Scientist: Which surface of this XRE family transcriptional regulator from Spirochaetota does the minibinder cover?

Colleague: A largely hydrophobic patch formed by several helices, bordered by a polar loop. The binder lays its third and fourth helices against it. None of these binders has been made or assayed, so structures and outcomes alike are computed.

Scientist: The target sequence is MKNREIGQAIKELRLQKNMTQEELIEKADLSRSQLYYIESGRRTPRLPTIYSICAALELTFLEFVHYLYRYSPTSSTPSISSIDAPGATIG

The starting binder is MSLEEKLEELKKSIIELLKEVADEEKVEKYKKKLESDDMDSLIYAFLYLGSRVESPENIKKFMKIGPKFEEIEEEQ

What happens with Y44W in the binder's helix 3 and E54D in the following loop?

Colleague: Predicted binding is essentially unchanged, so the start remains the running best. W44 still rests on target I6 and adds K2, but lacks the tyrosine's hydrogen bond to target Y69. The shorter D54 loses a salt bridge to target R70. Gains and losses may cancel.

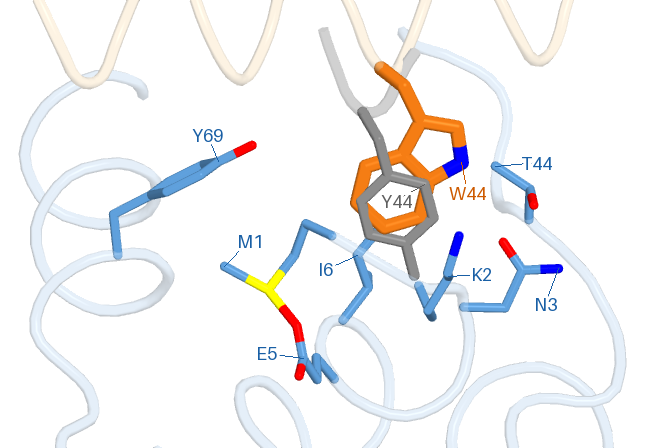
Binder Y44W near target K2, I6 and Y69, with the old side chain gray, the new one orange and target residues blue. In every panel, a dashed line is a polar contact in that particular model; a bond that most other predictions lack is treated as absent in the text.

Scientist: What about K29Y in helix 2 with Y44H?

Colleague: This mutant is expected to be a stronger binder and becomes the running best. The smaller histidine keeps the tyrosine's contacts with target I6 and Y69, and position 29 has no lasting target contact before or after. The contacts leave the gain unexplained.

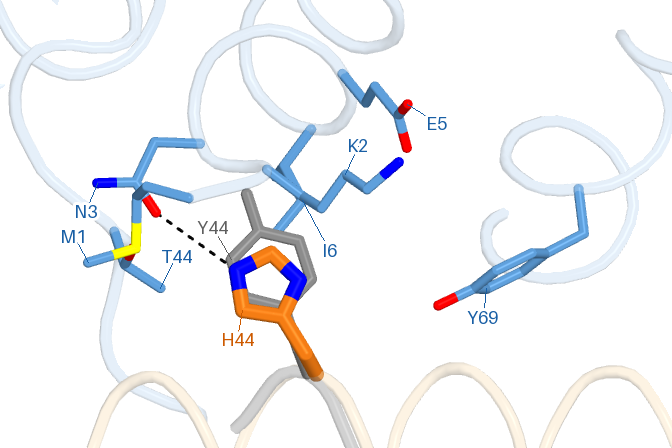
Binder Y44H beside target I6 and Y69.

Scientist: And F69I with E70I, both in helix 4?

Colleague: They are predicted to boost binding greatly, and both carry forward. I69 meets target L47, as the phenylalanine did. E70 lay only against target Y51, whereas I70 also reaches target L47 and P48. A nonpolar side chain probably suits that greasy surface better than a carboxylate, though neither mutation is isolated. Binder H44 also settles against target T44.

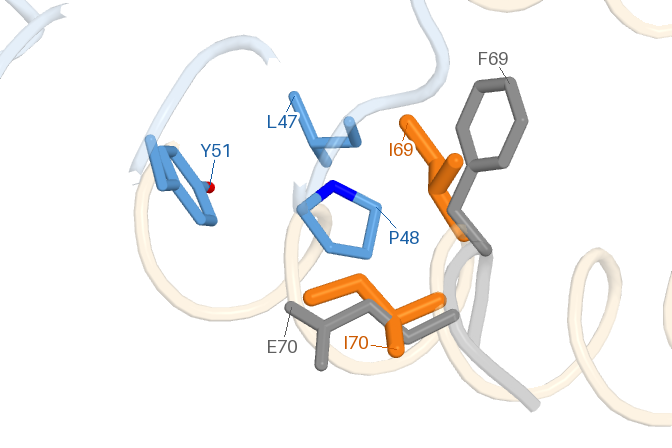
Binder F69I and E70I with target L47, P48 and Y51.

Scientist: How do K26G in helix 2 and S51A in helix 3 fare?

Colleague: A much weaker binder is expected. Alanine leans on target Y69 just as serine did, and position 26 stays off the interface, so the contacts say little. Glycine may loosen helix 2, or the serine hydroxyl may matter.

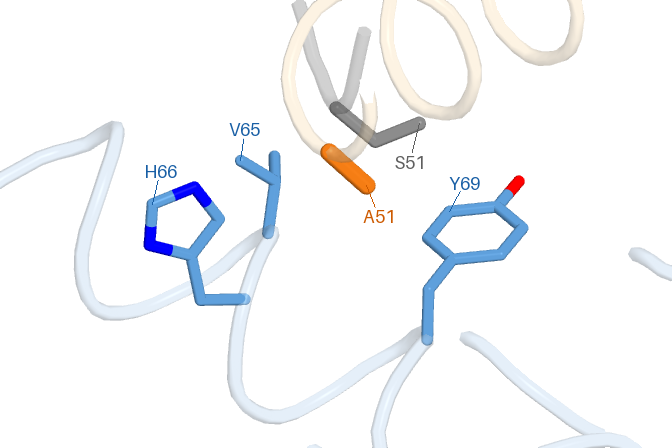
Binder S51A near target V65 and Y69.

Scientist: Suppose S51A comes with Y48F, also in helix 3.

Colleague: That pair is predicted to diminish binding sharply. F48 stays against target Y69 but loses the backbone hydrogen bond, while A51 adds target V65. Binder H44 trades contact with target T44 for a hydrogen bond to N3. Two large losses sharing S51A cast suspicion on it, without isolating it.

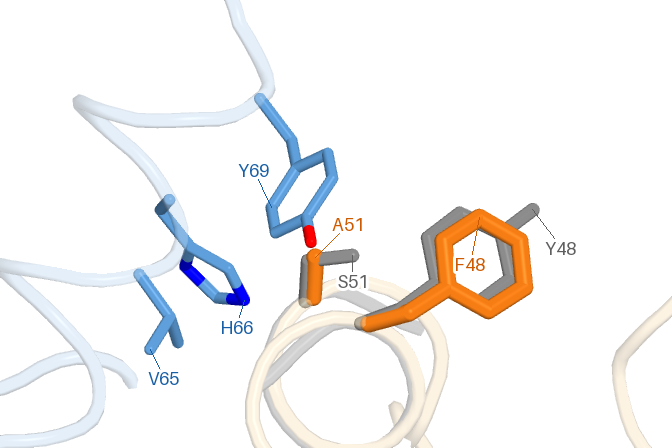
Binder Y48F and S51A beside target V65 and Y69.

Scientist: What about K33Q in helix 2 and R52N in helix 3?

Colleague: Predicted binding diminishes. Neither position holds a persistent target contact before or after, so the cause is unclear. Asparagine is less comfortable in helices than arginine, which might contribute.

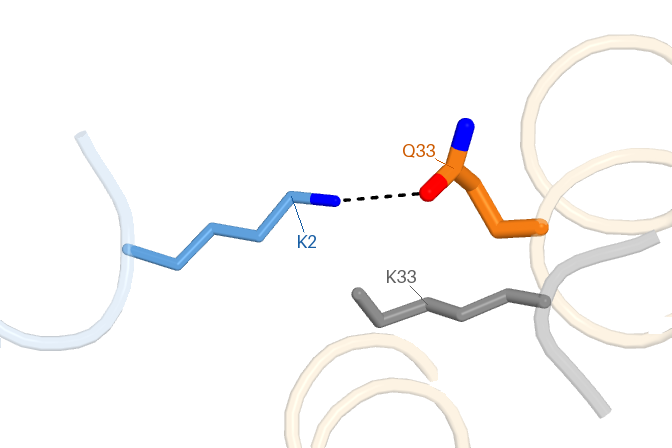
Binder K33Q near target K2.

Scientist: And Y30L in helix 2 with L47P in helix 3?

Colleague: This is expected to be a far weaker binder, with no reliable bound structure. Y30 only grazed target Y69, but binder L47 nestled among target I6, I50, F61, V65, L68 and Y69. Proline probably both underfills that hydrophobic pocket and disrupts the helix.

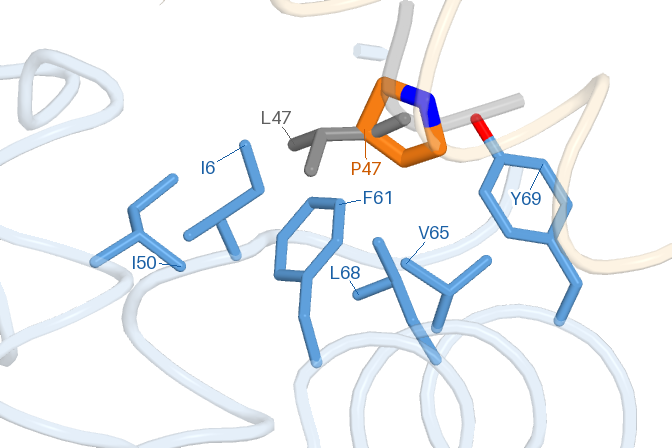
Binder L47P among target I6, I50, F61, V65, L68 and Y69.

Scientist: What does S51P do alongside E54K?

Colleague: Together they are predicted to diminish binding severely. P51 adds target V65 and H66 to the serine's contact with Y69, and K54 brushes H66 where E54 had no firm partner. However, binder H44 leaves target I6 and T44 for M1, and binder L47 loses target V65. Proline may distort helix 3, outweighing new hydrogen bonds from binder Y30 and D40.

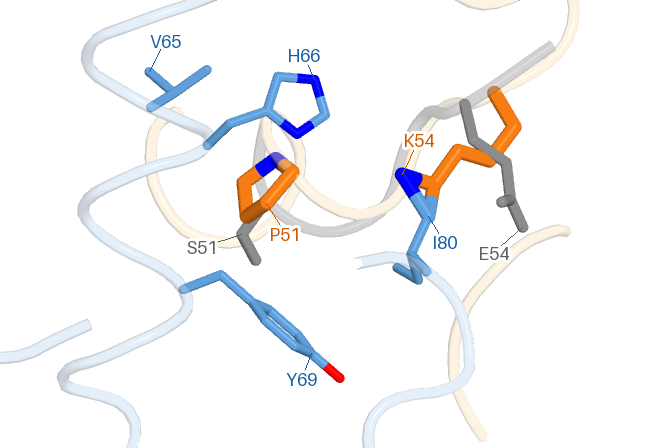
Binder S51P and E54K near target V65, H66 and Y69, with the old binder laid onto the new pose.

Scientist: How about K33E with K64R in helix 4?

Colleague: These are predicted to boost binding, giving a new running best. E33 forms a salt bridge with target K2, which the like-charged lysine could not, while position 64 stays clear of the target. Binder D40 gains a hydrogen bond to target T44, and H44 exchanges its packing for hydrogen bonds to target N3 and T44. This polar network plausibly explains the gain.

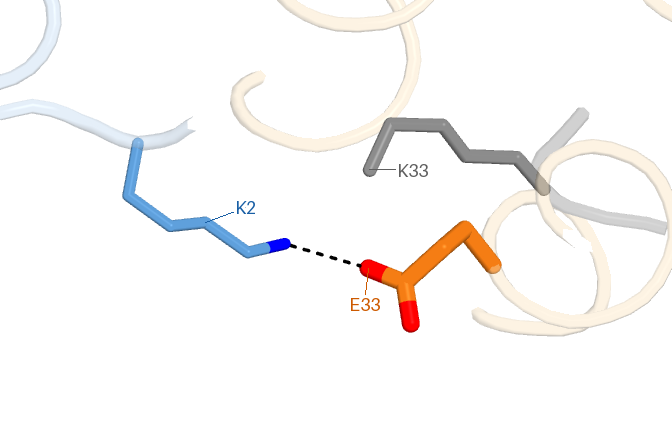
Binder K33E beside target K2.

Scientist: And F62L with E75L, both in helix 4?

Colleague: The mutant is expected to be a stronger binder and takes over as the running best. Binder F62 pressed against target F61 and L62, which the leucine only skims. Position 75 engages nothing either way, but binder R52 gains a hydrogen bond to target T74. Less bulk might let the helices settle differently, though either mutation could be responsible.

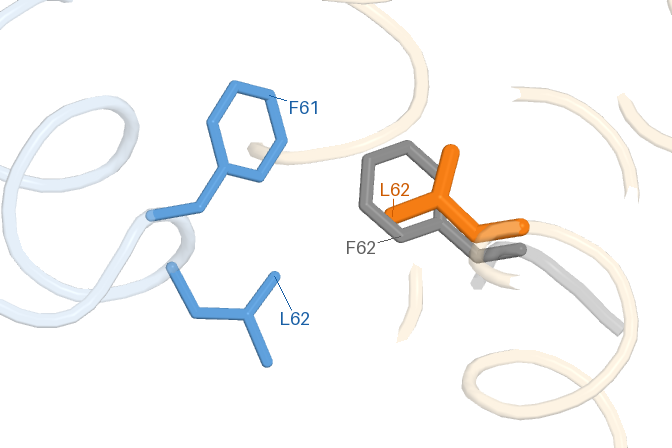
Binder F62L facing target F61 and L62.

Scientist: What comes of Y30I with I70F?

Colleague: A weaker binder is expected. F70 covers the same target L47, P48 and Y51 as isoleucine, so the ring finds no new partner. I30 gives up faint contacts with target M1 and Y69, and binder R52 loses its bond to target T74. Those peripheral losses may account for it.

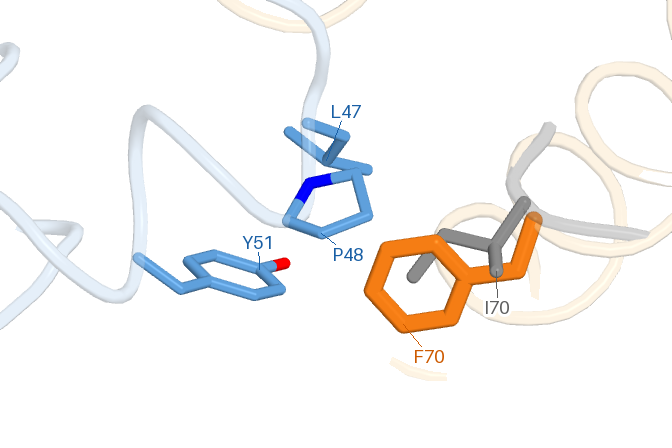
Binder I70F against target L47, P48 and Y51.

Scientist: What about L47Q and E54H?

Colleague: Predicted binding diminishes drastically, and no dependable complex emerges. E54 merely grazed target S76, while binder L47 filled the hydrophobic pocket. Glutamine suits a helix, so the likely trouble is burying a polar amide there. As with proline, the leucine's nonpolar fit would be lost.

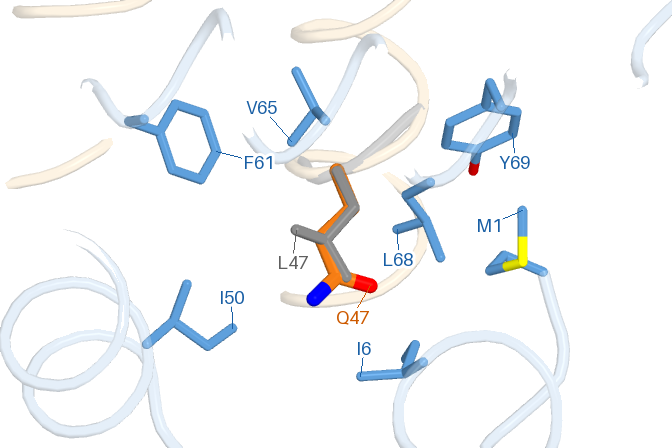
Binder L47Q near target I6, I50, F61, V65 and L68, with the mutant laid onto the earlier design's pose.

Scientist: And the conservative helix 3 pair, I43L and R52K?

Colleague: They are predicted to diminish binding. I43 lay against target T44 and R46, but leucine moves to target I50, which binder L47 then loses. Binder D40 drops its salt bridge to target R46, and H44 swaps target T44 for M1. K52 only brushes target T74 and S75, without arginine's hydrogen bond. Side-chain shape seems to matter even when chemistry is preserved.

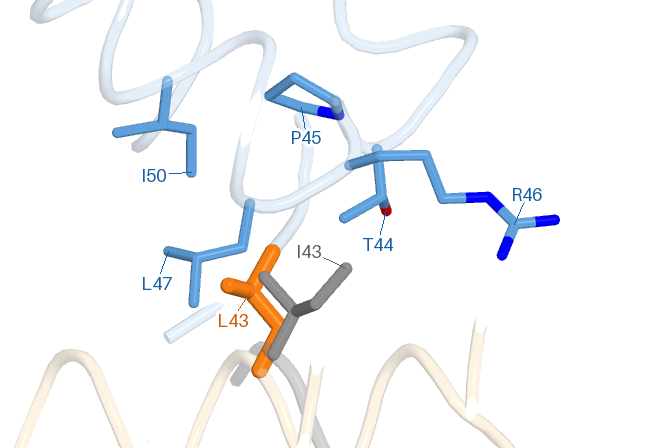
Binder I43L near target T44, R46 and I50.

Scientist: How does F46V in helix 3 fare with L62F?

Colleague: It is expected to be a much weaker binder, with no trustworthy docking. F46 covered target L47 and F61, probably beyond valine's reach. Binder L62 made only light contact, and earlier designs docked with phenylalanine there, so F46V is the likelier cause.

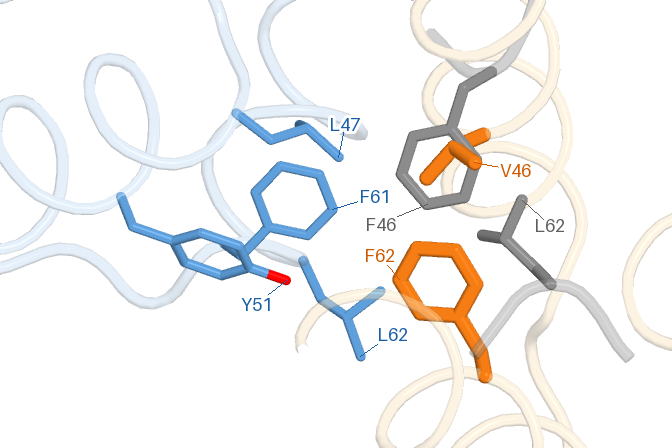
Binder F46V and L62F near target L47, F61 and L62.

Scientist: What about D40S and G50L, both in helix 3?

Colleague: These are predicted to diminish binding steeply, leaving the bound arrangement uncertain. D40 hydrogen-bonded to target T44 and paired with R46, a salt bridge serine cannot make. G50 sat close to target F61, L62, V65 and H66, where leucine may not fit.

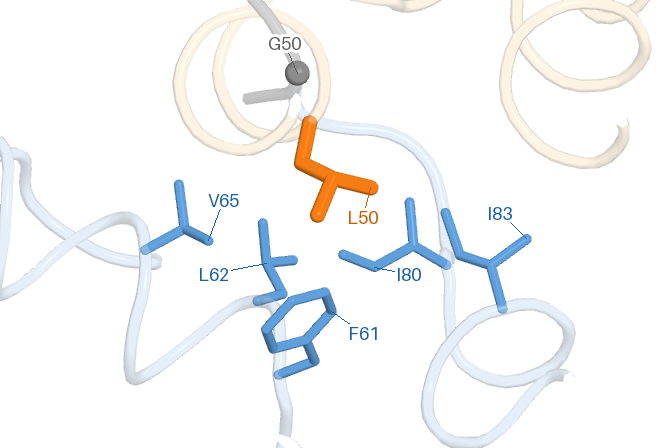
Binder G50L facing target F61, L62 and V65.

Scientist: And H44N together with Y48F?

Colleague: Expect a weaker binder. N44 loses histidine's hydrogen bonds to target N3 and T44 and only skims I6 and Y69. Here F48 keeps both its packing and its backbone bond with target Y69, which points toward H44N. Binder L47 also loses target L68, and R52 loses target T74.

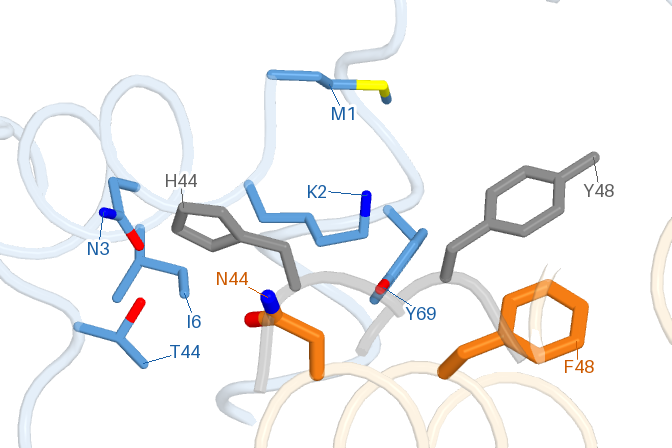
Binder H44N and Y48F near target N3, I6, T44 and Y69.

Scientist: What happens with D40N and L62V?

Colleague: Binding is predicted to diminish. N40 still touches target T44 but loses both the hydrogen bond and the R46 salt bridge, suggesting that the charge matters. V62 grazes only target F61, where leucine also reached target L62. Binder H44 and S51 gain some packing, while R52 lets go of target T74.

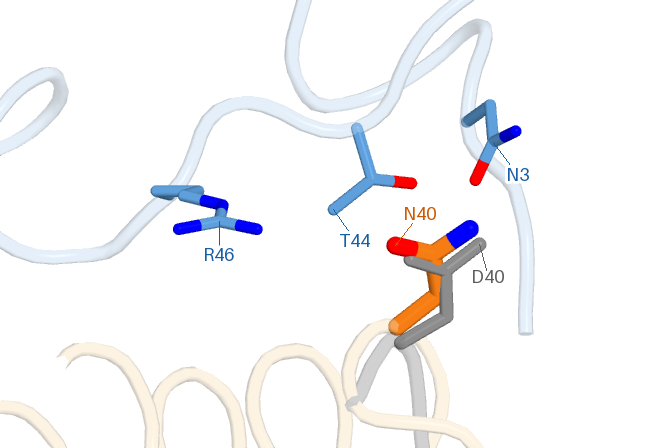
Binder D40N beside target T44 and R46.

Scientist: And D40W with S51R?

Colleague: A far weaker binder is expected, without a credible bound structure. Tryptophan removes the acid facing target R46, and arginine may crowd the spot where serine met target Y69. Either could be responsible.

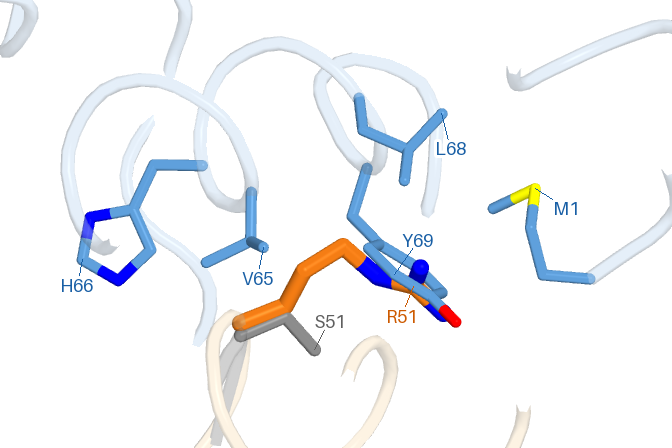
Binder S51R near target V65, H66 and Y69, with the mutant laid onto the earlier design's pose.

Scientist: Which design is best overall?

Colleague: The one carrying K29Y, K33E, Y44H, F62L, K64R, F69I, E70I and E75L. It is expected to be a much stronger binder than the start, and its interface is confidently predicted.

Its sequence is MSLEEKLEELKKSIIELLKEVADEEKVEYYKKELESDDMDSLIHAFLYLGSRVESPENIKKLMRIGPKIIEIEELQ

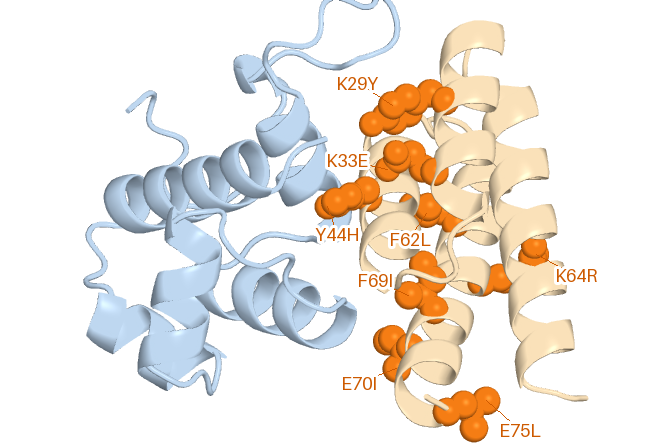
The final complex, with the target pale blue, the binder pale orange and side chains that differ from the start as orange spheres.

Scientist: So what does this target want from a binder?

Colleague: The predictions favor a hydrophobic center, with binder L47 in the pocket of target I6, I50, F61, V65 and L68, and binder F46 over target L47 and F61. They favor isoleucines at binder 69 and 70, together covering target L47, P48 and Y51, and leucine at 62.

Around that center, they favor binder D40, I43 and E73 at the target's T44 and R46 loop, and binder H44 bonding to target N3 and T44. Binder Y48 and S51 flank target Y69, and R52 reaches target T74. An acid at binder 33 may help, although its salt bridge to target K2 does not persist in the final model.

They disfavor proline in helix 3, a polar residue at binder 47, shrinking F46, removing the charge at 40, enlarging G50 and replacing S51. Because mutations came in pairs, each single-position preference is an inference.